Editing a minibinder against a Micromonospora heavy-metal-binding protein

Target sequence: MADRTVVHSGIVCSHPQPSVAEAYQDIMNAALHNGFHAVVGLRFVGNKHVFRSAATAGHYIQAYGTGIVWQQ

Starting binder, 89 residues: SSDEVEFPGVLPLNPRSPEDMEAHRRVLIAFIAHVAGSEELRRRLREQIDAIVRAYREEGLSARRAMRRMARLLRRLRRLLVEVDRAQQ

A model of the two together, with the target as the first chain:
Amino acid sequence: MADRTVVHSGIVCSHPQPSVAEAYQDIMNAALHNGFHAVVGLRFVGNKHVFRSAATAGHYIQAYGTGIVWQQ
Amino acid sequence: SSDEVEFPGVLPLNPRSPEDMEAHRRVLIAFIAHVAGSEELRRRLREQIDAIVRAYREEGLSARRAMRRMARLLRRLRRLLVEVDRAQQ
Repeated sequence: MADRTVVHSGIVCSHPQPSVAEAYQDIMNAALHNGFHAVVGLRFVGNKHVFRSAATAGHYIQAYGTGIVWQQ
Repeated sequence: SSDEVEFPGVLPLNPRSPEDMEAHRRVLIAFIAHVAGSEELRRRLREQIDAIVRAYREEGLSARRAMRRMARLLRRLRRLLVEVDRAQQ
């Protein structure tokens, strides 16, 4: 694949979410809302218990990364 | 004190090619490897992801529909983790 030129970048993050699925969707929505084309450096933060079990109230996961805009 | 799951590489928000969709597959596979405690759960989830990618690549499933199916799979992941963890003990 040919390299794409990055013309803009910025930090994006999700709101705190009760699951990985919601954090993943939320960061993608946040990135799209801000006009980004892709996310690099995607990370999810939470404790390991929250990632793997049926979490109780007060547990959450947050996604963050760098949004980028390509010159198309 | 917190745990991080990092996914290197570029994740296109609007996948328009099999390569773009493969980026999403890699994210899901990496997350499964991080959180799933058993080979059986990893196998089941990989098979479902592969079926989605194949439907996109070979069977005319749109990128938007493939992304919705992947999101649905992630929502099921918590239930599957609990089910397998109980069965292992």

The site combines an exposed stretch of target strand, roughly H37 to G46, with a neighboring helix that carries Y24, M28, A31 and L32. In the starting design, the binder's first strand and the loop after it run along that stretch, making backbone hydrogen bonds through D3, V5, F7, L11 and L13. The binder's first and third helices lie against the target helix and the loop around target R52.

All structures and binding effects here are computational predictions, with no experimental measurement behind them. Every edit is to the binder and is made on the best design so far, initially the starting design.

1. When L13K is modeled, the complex is strongly destabilized. Binder L13, in the loop after the first strand, nestles among target M28, A31, L32, F36, H37 and A38, and its backbone hydrogen-bonds to H37. The lysine variant cannot be placed reliably on the target, so there are no new contacts to inspect. A likely reason is the cost of putting a charge in a largely nonpolar pocket. The edit is dropped.

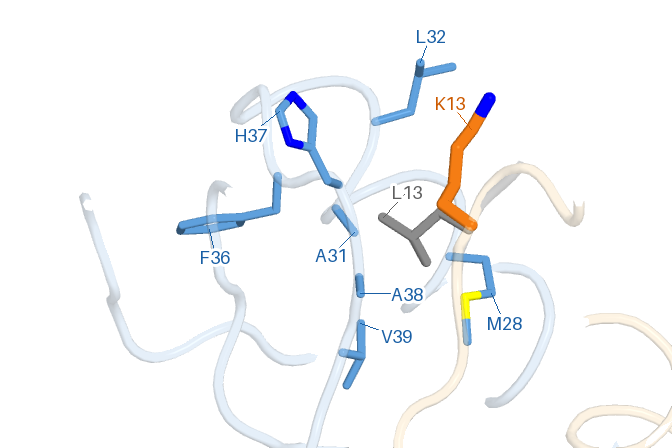
L13K beside target M28, A31, L32 and F36 to V39, with the old side chain gray, the new one orange and target residues blue. Throughout, dashed lines are the polar contacts of just the one model drawn; a bond that most other predictions lack is treated as absent in the text.

2. With L11E, predicted binding deteriorates sharply versus the best design so far. Binder L11, in the same loop, rests against target Y24 and makes a backbone hydrogen bond with target V39. Again no dependable complex emerges. Glutamate probably pays heavily for giving up water in these nonpolar surroundings, and leucine stays.

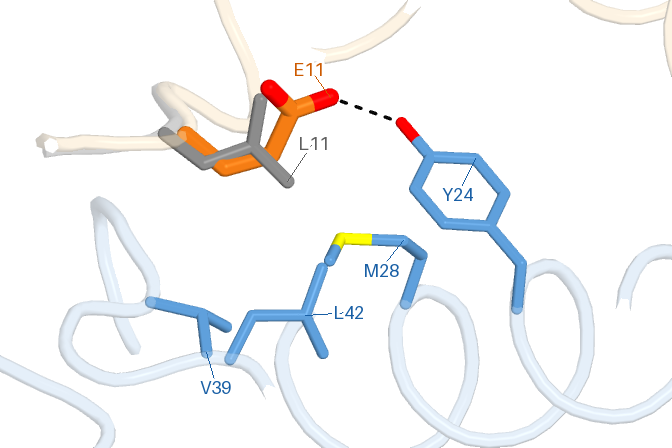
L11E beside target Y24, M28, V39 and L42.

3. The computed effect of E6R on binding is neutral. Binder E6, on the first strand, forms a salt bridge with target R43. Arginine still lies against R43 but brings like charges together, and binder V35 loses contact with target R52. That even a charge reversal is tolerated suggests the salt bridge contributes little. The edit is not kept.

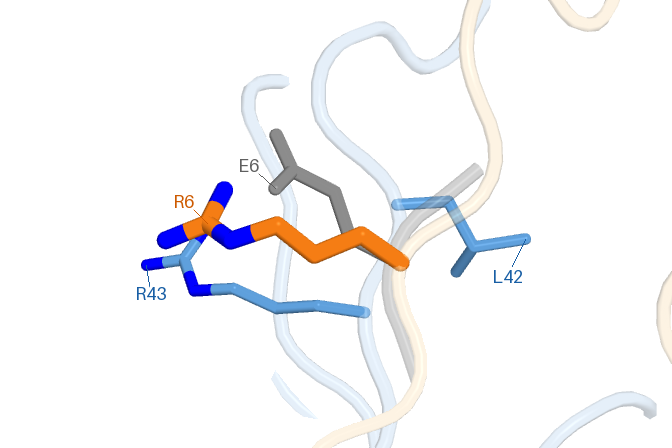
E6R beside target L42 and R43.

4. When G37E is modeled, the stability of the complex is essentially unaffected. Binder G37, a loop residue, only grazes target R52. Glutamate forms a salt bridge with it, while the contact between binder V35 and R52 disappears. A new ion pair need not be a net gain, perhaps because both charges are already well served by water. Glycine stays.

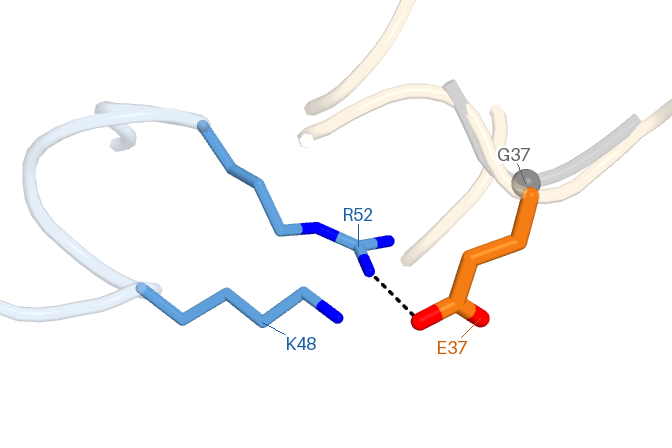
G37E beside target K48 and R52.

5. With L81A, predicted binding holds steady. Binder L81, on the third helix, leans on target R52, whereas alanine just brushes target S53. Other contacts shuffle: binder V5 and F7 gain target V50 and F51 respectively, while binder D3, V35 and V82 each lose some packing. The leucine side chain appears dispensable in this pose, but removing it earns nothing, so it remains.

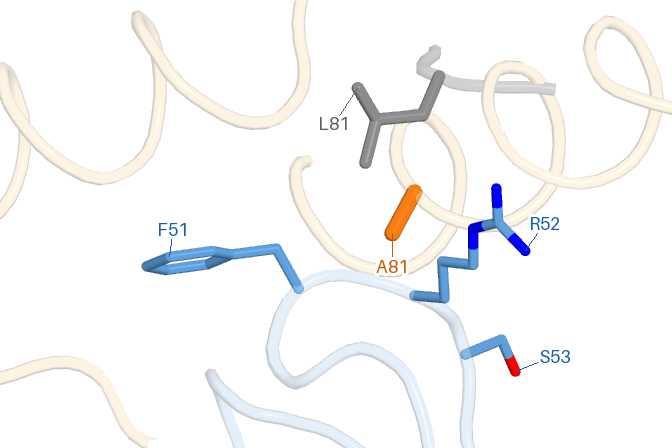
L81A beside target F51, R52 and S53.

6. The computed effect of V10L is a reduction in binding. Binder V10, in the loop, sits against target V40 and W70. Leucine keeps both and also reaches target A38, with some rearrangement near target V50, F51 and R52. The added contact does not explain the decline; one possibility is that the compact, beta-branched valine better supports the extended backbone here. The edit is discarded.

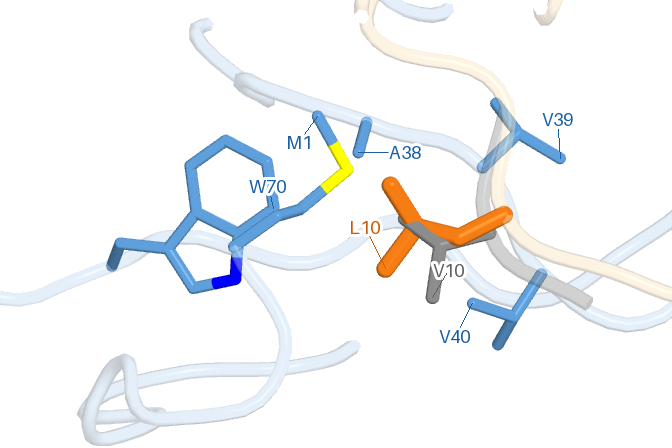
V10L beside target M1, A38, V39, V40 and W70.

7. When V10M is modeled, the complex is destabilized. Methionine retains target V40 and W70 and extends to target A38 and I68, while binder V35 loses target R52. Both longer side chains thus touch more of the target and fare worse, which suggests that fit matters more than reach at this position. Valine is retained.

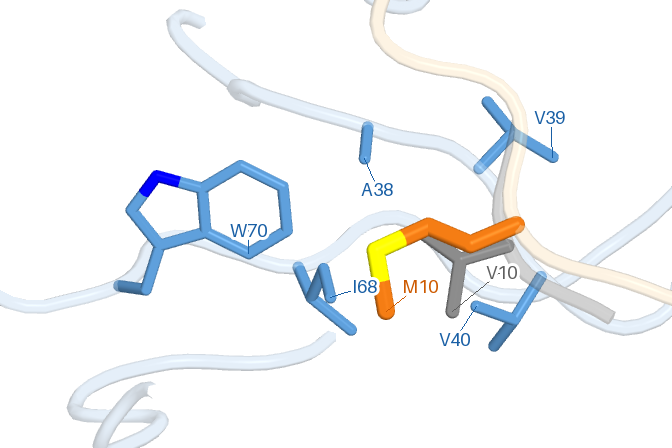
V10M beside target A38, V39, V40, I68 and W70.

8. With D20S, predicted binding deteriorates greatly. Binder D20, on the first helix, makes only glancing contact with target R4, yet the serine variant has no trustworthy bound arrangement. So faint a contact hardly accounts for this. The negative charge may attract R4 from a distance, or may help organize the binder itself. Aspartate stays.

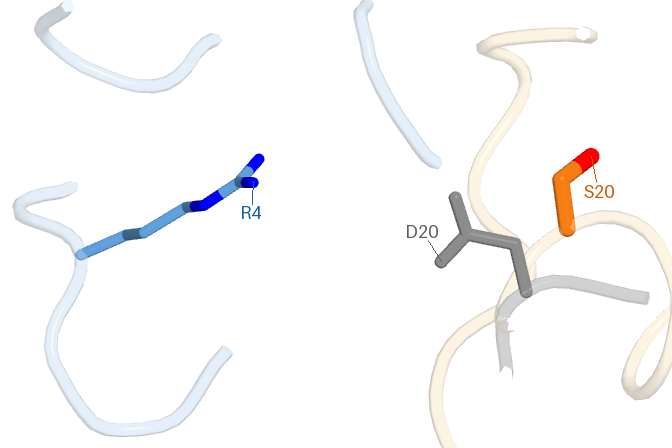
D20S beside target R4.

9. The computed effect of R25I on binding is a large improvement. Neither arginine nor isoleucine at this first-helix position makes steady contact with the target, so the changes lie elsewhere. Binder D20 gains a salt bridge with target R4, binder L11 settles against target V39, and binder F31 reaches target F44. Meanwhile binder D3, F7 and V27 lose side-chain contact with target F51, L42 and Y24, respectively. The benefit is presumably indirect, perhaps through altered packing within the binder that changes how it meets the target. This variant becomes the best design so far, and the following edits are made on it.

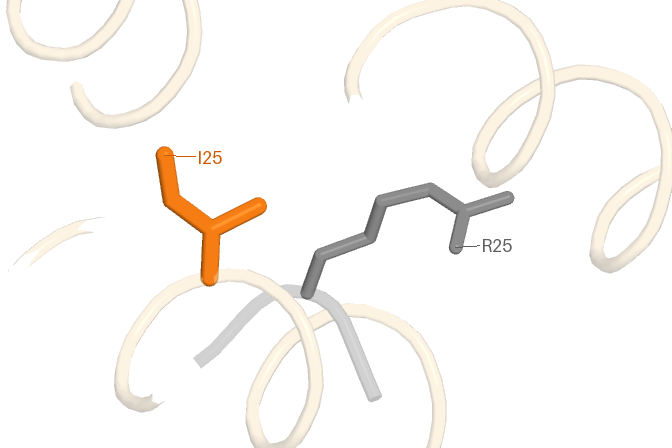
R25I, with no target residue close enough to be drawn.

10. When Q88K is modeled, the complex is about as stable as the best design so far. Binder Q88, at the end of the third helix, lies against target R52. Lysine only skims target F51 and R52, and binder E4 loses contact with target V45. This peripheral contact seems to matter little, and the edit is not adopted.

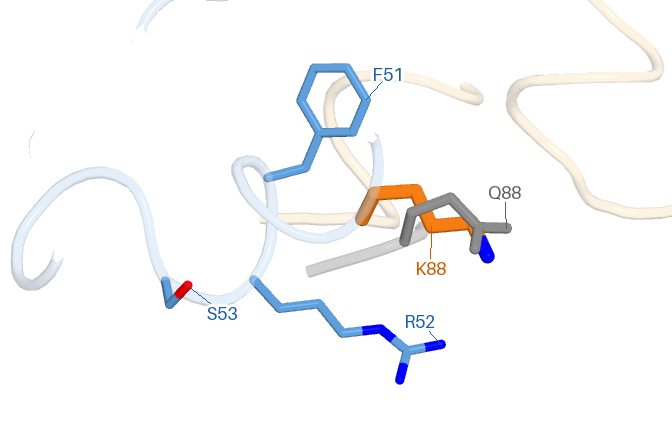
Q88K beside target F51, R52 and S53.

11. With L81F, predicted binding deteriorates. In the current pose, binder L81 faces target A21 and Y24. Phenylalanine adds target V20, and binder L13 and D85 gain contacts too, but the hydrogen bond from binder R78 to target Y24 is lost. The bulky ring may disturb how the third helix sits against Y24. Alanine was tolerated here, though before R25I, so excess bulk is a plausible problem. Leucine stays.

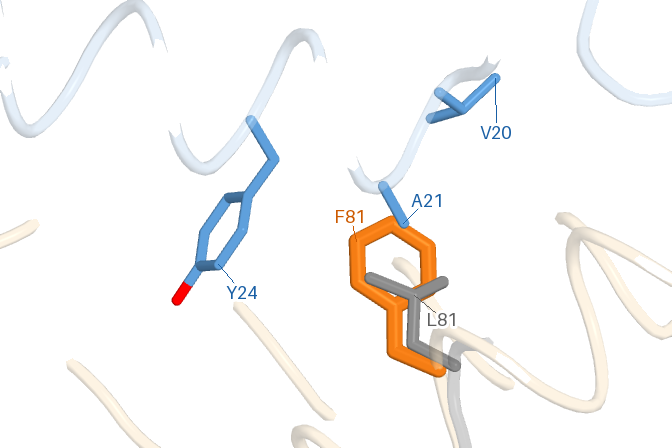
L81F beside target V20, A21 and Y24.

12. The computed effect of L13P is a large reduction in binding. Proline keeps leucine's contacts with target M28, A31 and L32 but loses F36, H37 and A38, along with the backbone hydrogen bond to H37. The salt bridge between binder D20 and target R4 also goes, as does binder P12's contact with target W70. Proline has no backbone NH and restricts the chain's shape, so being nonpolar is evidently not enough here. The edit is dropped.

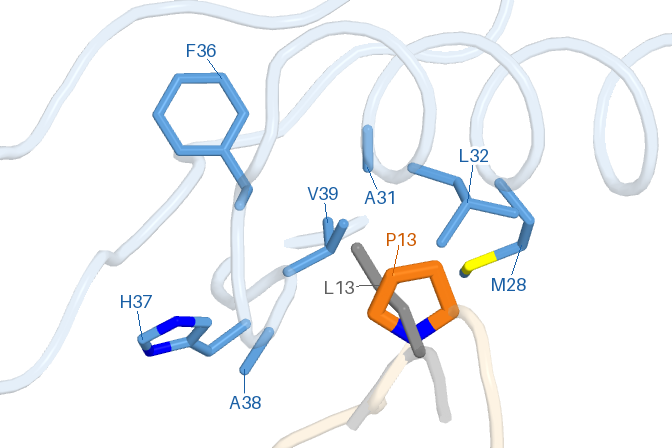
L13P beside target M28, A31, L32 and F36 to V39.

13. When D20Y is modeled, the complex is strongly destabilized. Aspartate's salt bridge with target R4 gives way to a tyrosine with no consistent target contact. The binder's loop contacts shift, with P12 leaving target W70, and binder R78 loses its hydrogen bond to target Y24. A small and a large neutral replacement have now both fared badly, which points to the carboxylate as the useful feature. D20 is kept.

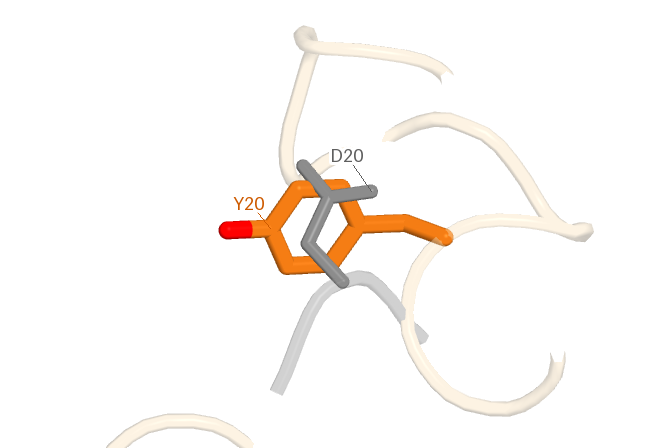
D20Y, with the old binder laid onto the new pose and no target residue close enough to be drawn.

14. With R78Q, predicted binding falls steeply. Binder R78, on the third helix, hydrogen-bonds to target Y24, which the shorter glutamine scarcely reaches. Binder L11 and L13 pick up nonpolar contacts, but these do not compensate. Arginine's length and hydrogen-bond donors probably help hold this helix against the tyrosine, and it stays.

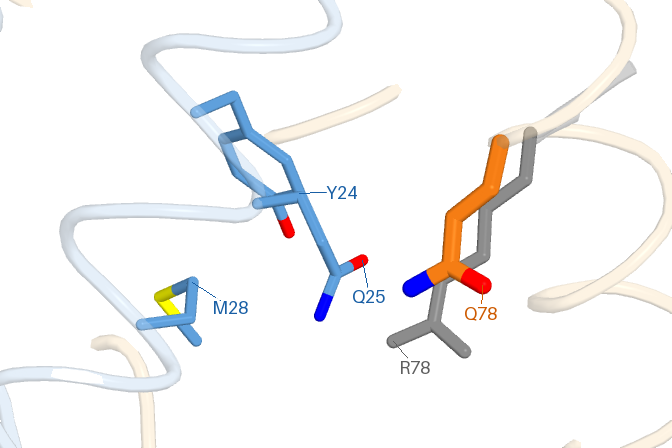
R78Q beside target Y24, Q25 and M28.

15. The computed effect of F31M on binding is an improvement. Binder F31, on the first helix, touches target Y24 and F44, and methionine keeps the same partners. The contacts therefore do not explain the gain, although a flexible side chain may fit against these aromatic rings more easily than a rigid one. The variant, carrying R25I+F31M, becomes the best design so far.

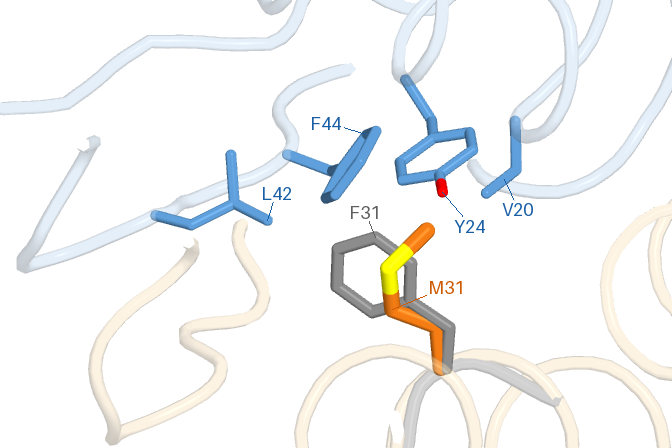
F31M beside target V20, Y24, L42 and F44.

16. When P12A is modeled, the complex shows no appreciable change in stability. Binder P12, in the loop, rests on target W70, while alanine makes only light contact with target H37, A38 and W70. Neighboring binder L11 trades target Y24 and V39 side-chain contacts for M28 and L42. The loop seems able to adjust without the proline ring, but the edit is not carried forward.

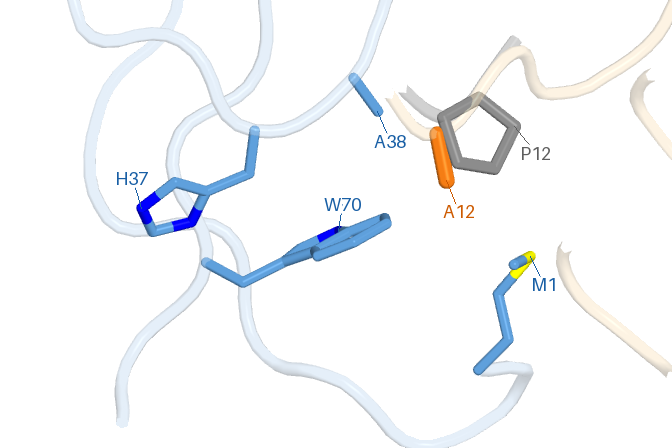
P12A beside target M1, H37, A38 and W70.

17. With L11I, predicted binding holds level. Isoleucine preserves the backbone hydrogen bond to target V39 but lies against target M28 instead of Y24 and V39. Binder L13 exchanges target M28 for V39, and binder E4 and E6 lose their polar links to target Y64 and R43. Set beside L11E, this suggests that nonpolar character matters more here than exact shape. Leucine remains.

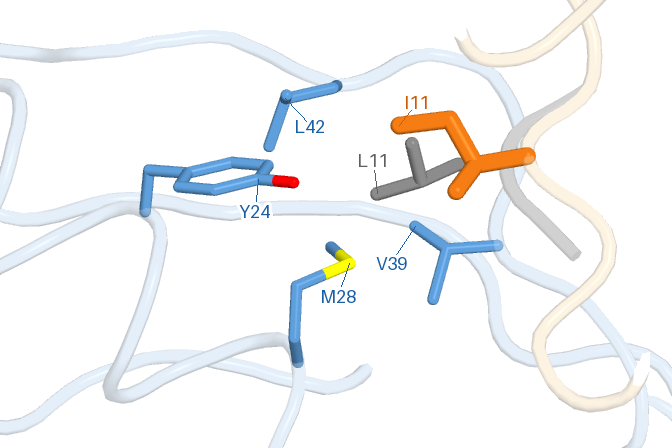
L11I beside target Y24, M28, V39 and L42.

18. The computed effect of P12S on binding is neutral. Serine gives up proline's contact with target W70 and only brushes target R4, H37 and A38. Binder L11 gains target M28 and L42, binder R16 approaches the like-charged target R4, and binder E4 loses its hydrogen bond to target Y64. As with alanine, the W70 contact looks expendable at this position. The edit is not kept.

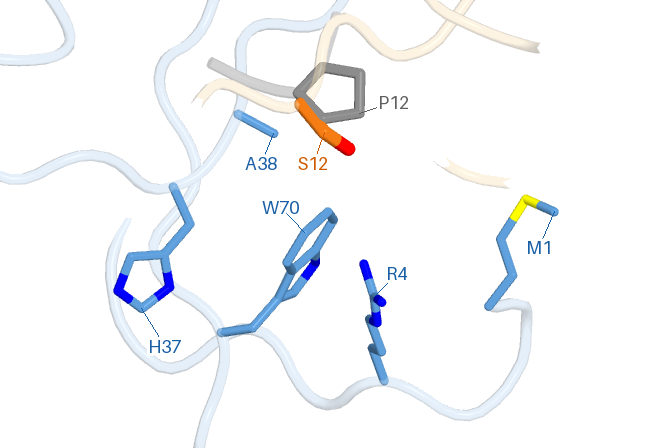
P12S beside target M1, R4, H37, A38 and W70.

The best design overall is R25I+F31M, predicted to bind far better than the start, with a confidently modeled interface.

Final sequence: SSDEVEFPGVLPLNPRSPEDMEAHIRVLIAMIAHVAGSEELRRRLREQIDAIVRAYREEGLSARRAMRRMARLLRRLRRLLVEVDRAQQ

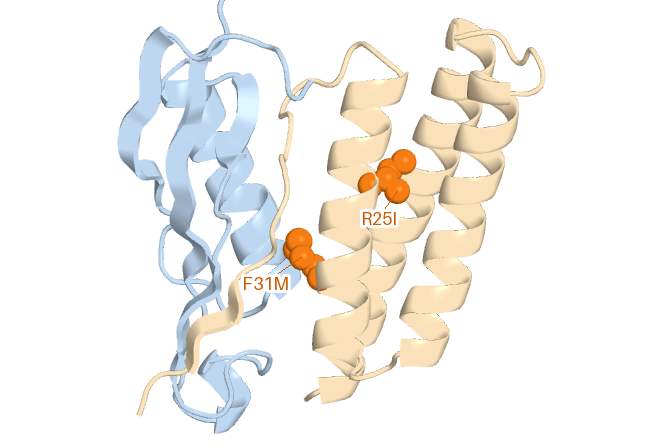
The whole final complex, with the target pale blue, the binder pale orange and the side chains that differ from the start as orange spheres.

For this target, the predictions favor a binder that pairs its backbone with the target's H37 to G46 stretch and anchors the pairing with well-fitted nonpolar side chains. On the binder, that means leucine at 13 for the pocket around target M28, A31 and L32, leucine or isoleucine at 11, and a compact valine at 10 against target V40 and W70. From the binder's helices, they favor aspartate at 20 near target R4, arginine at 78 reaching target Y24, and methionine at 31 against target Y24 and F44. Isoleucine at binder position 25 gives the largest predicted gain without steady contact of its own.

Binder positions 6, 12, 37 and 88 tolerate the replacements tried, and neither adding a salt bridge to target R52 nor removing one to target R43 changes predicted binding much. The predictions argue against burying a charge at binder 11 or 13, placing proline at 13, removing the carboxylate at 20, shortening 78 to glutamine, and enlarging 10 or 81, even when the larger side chain touches more of the target.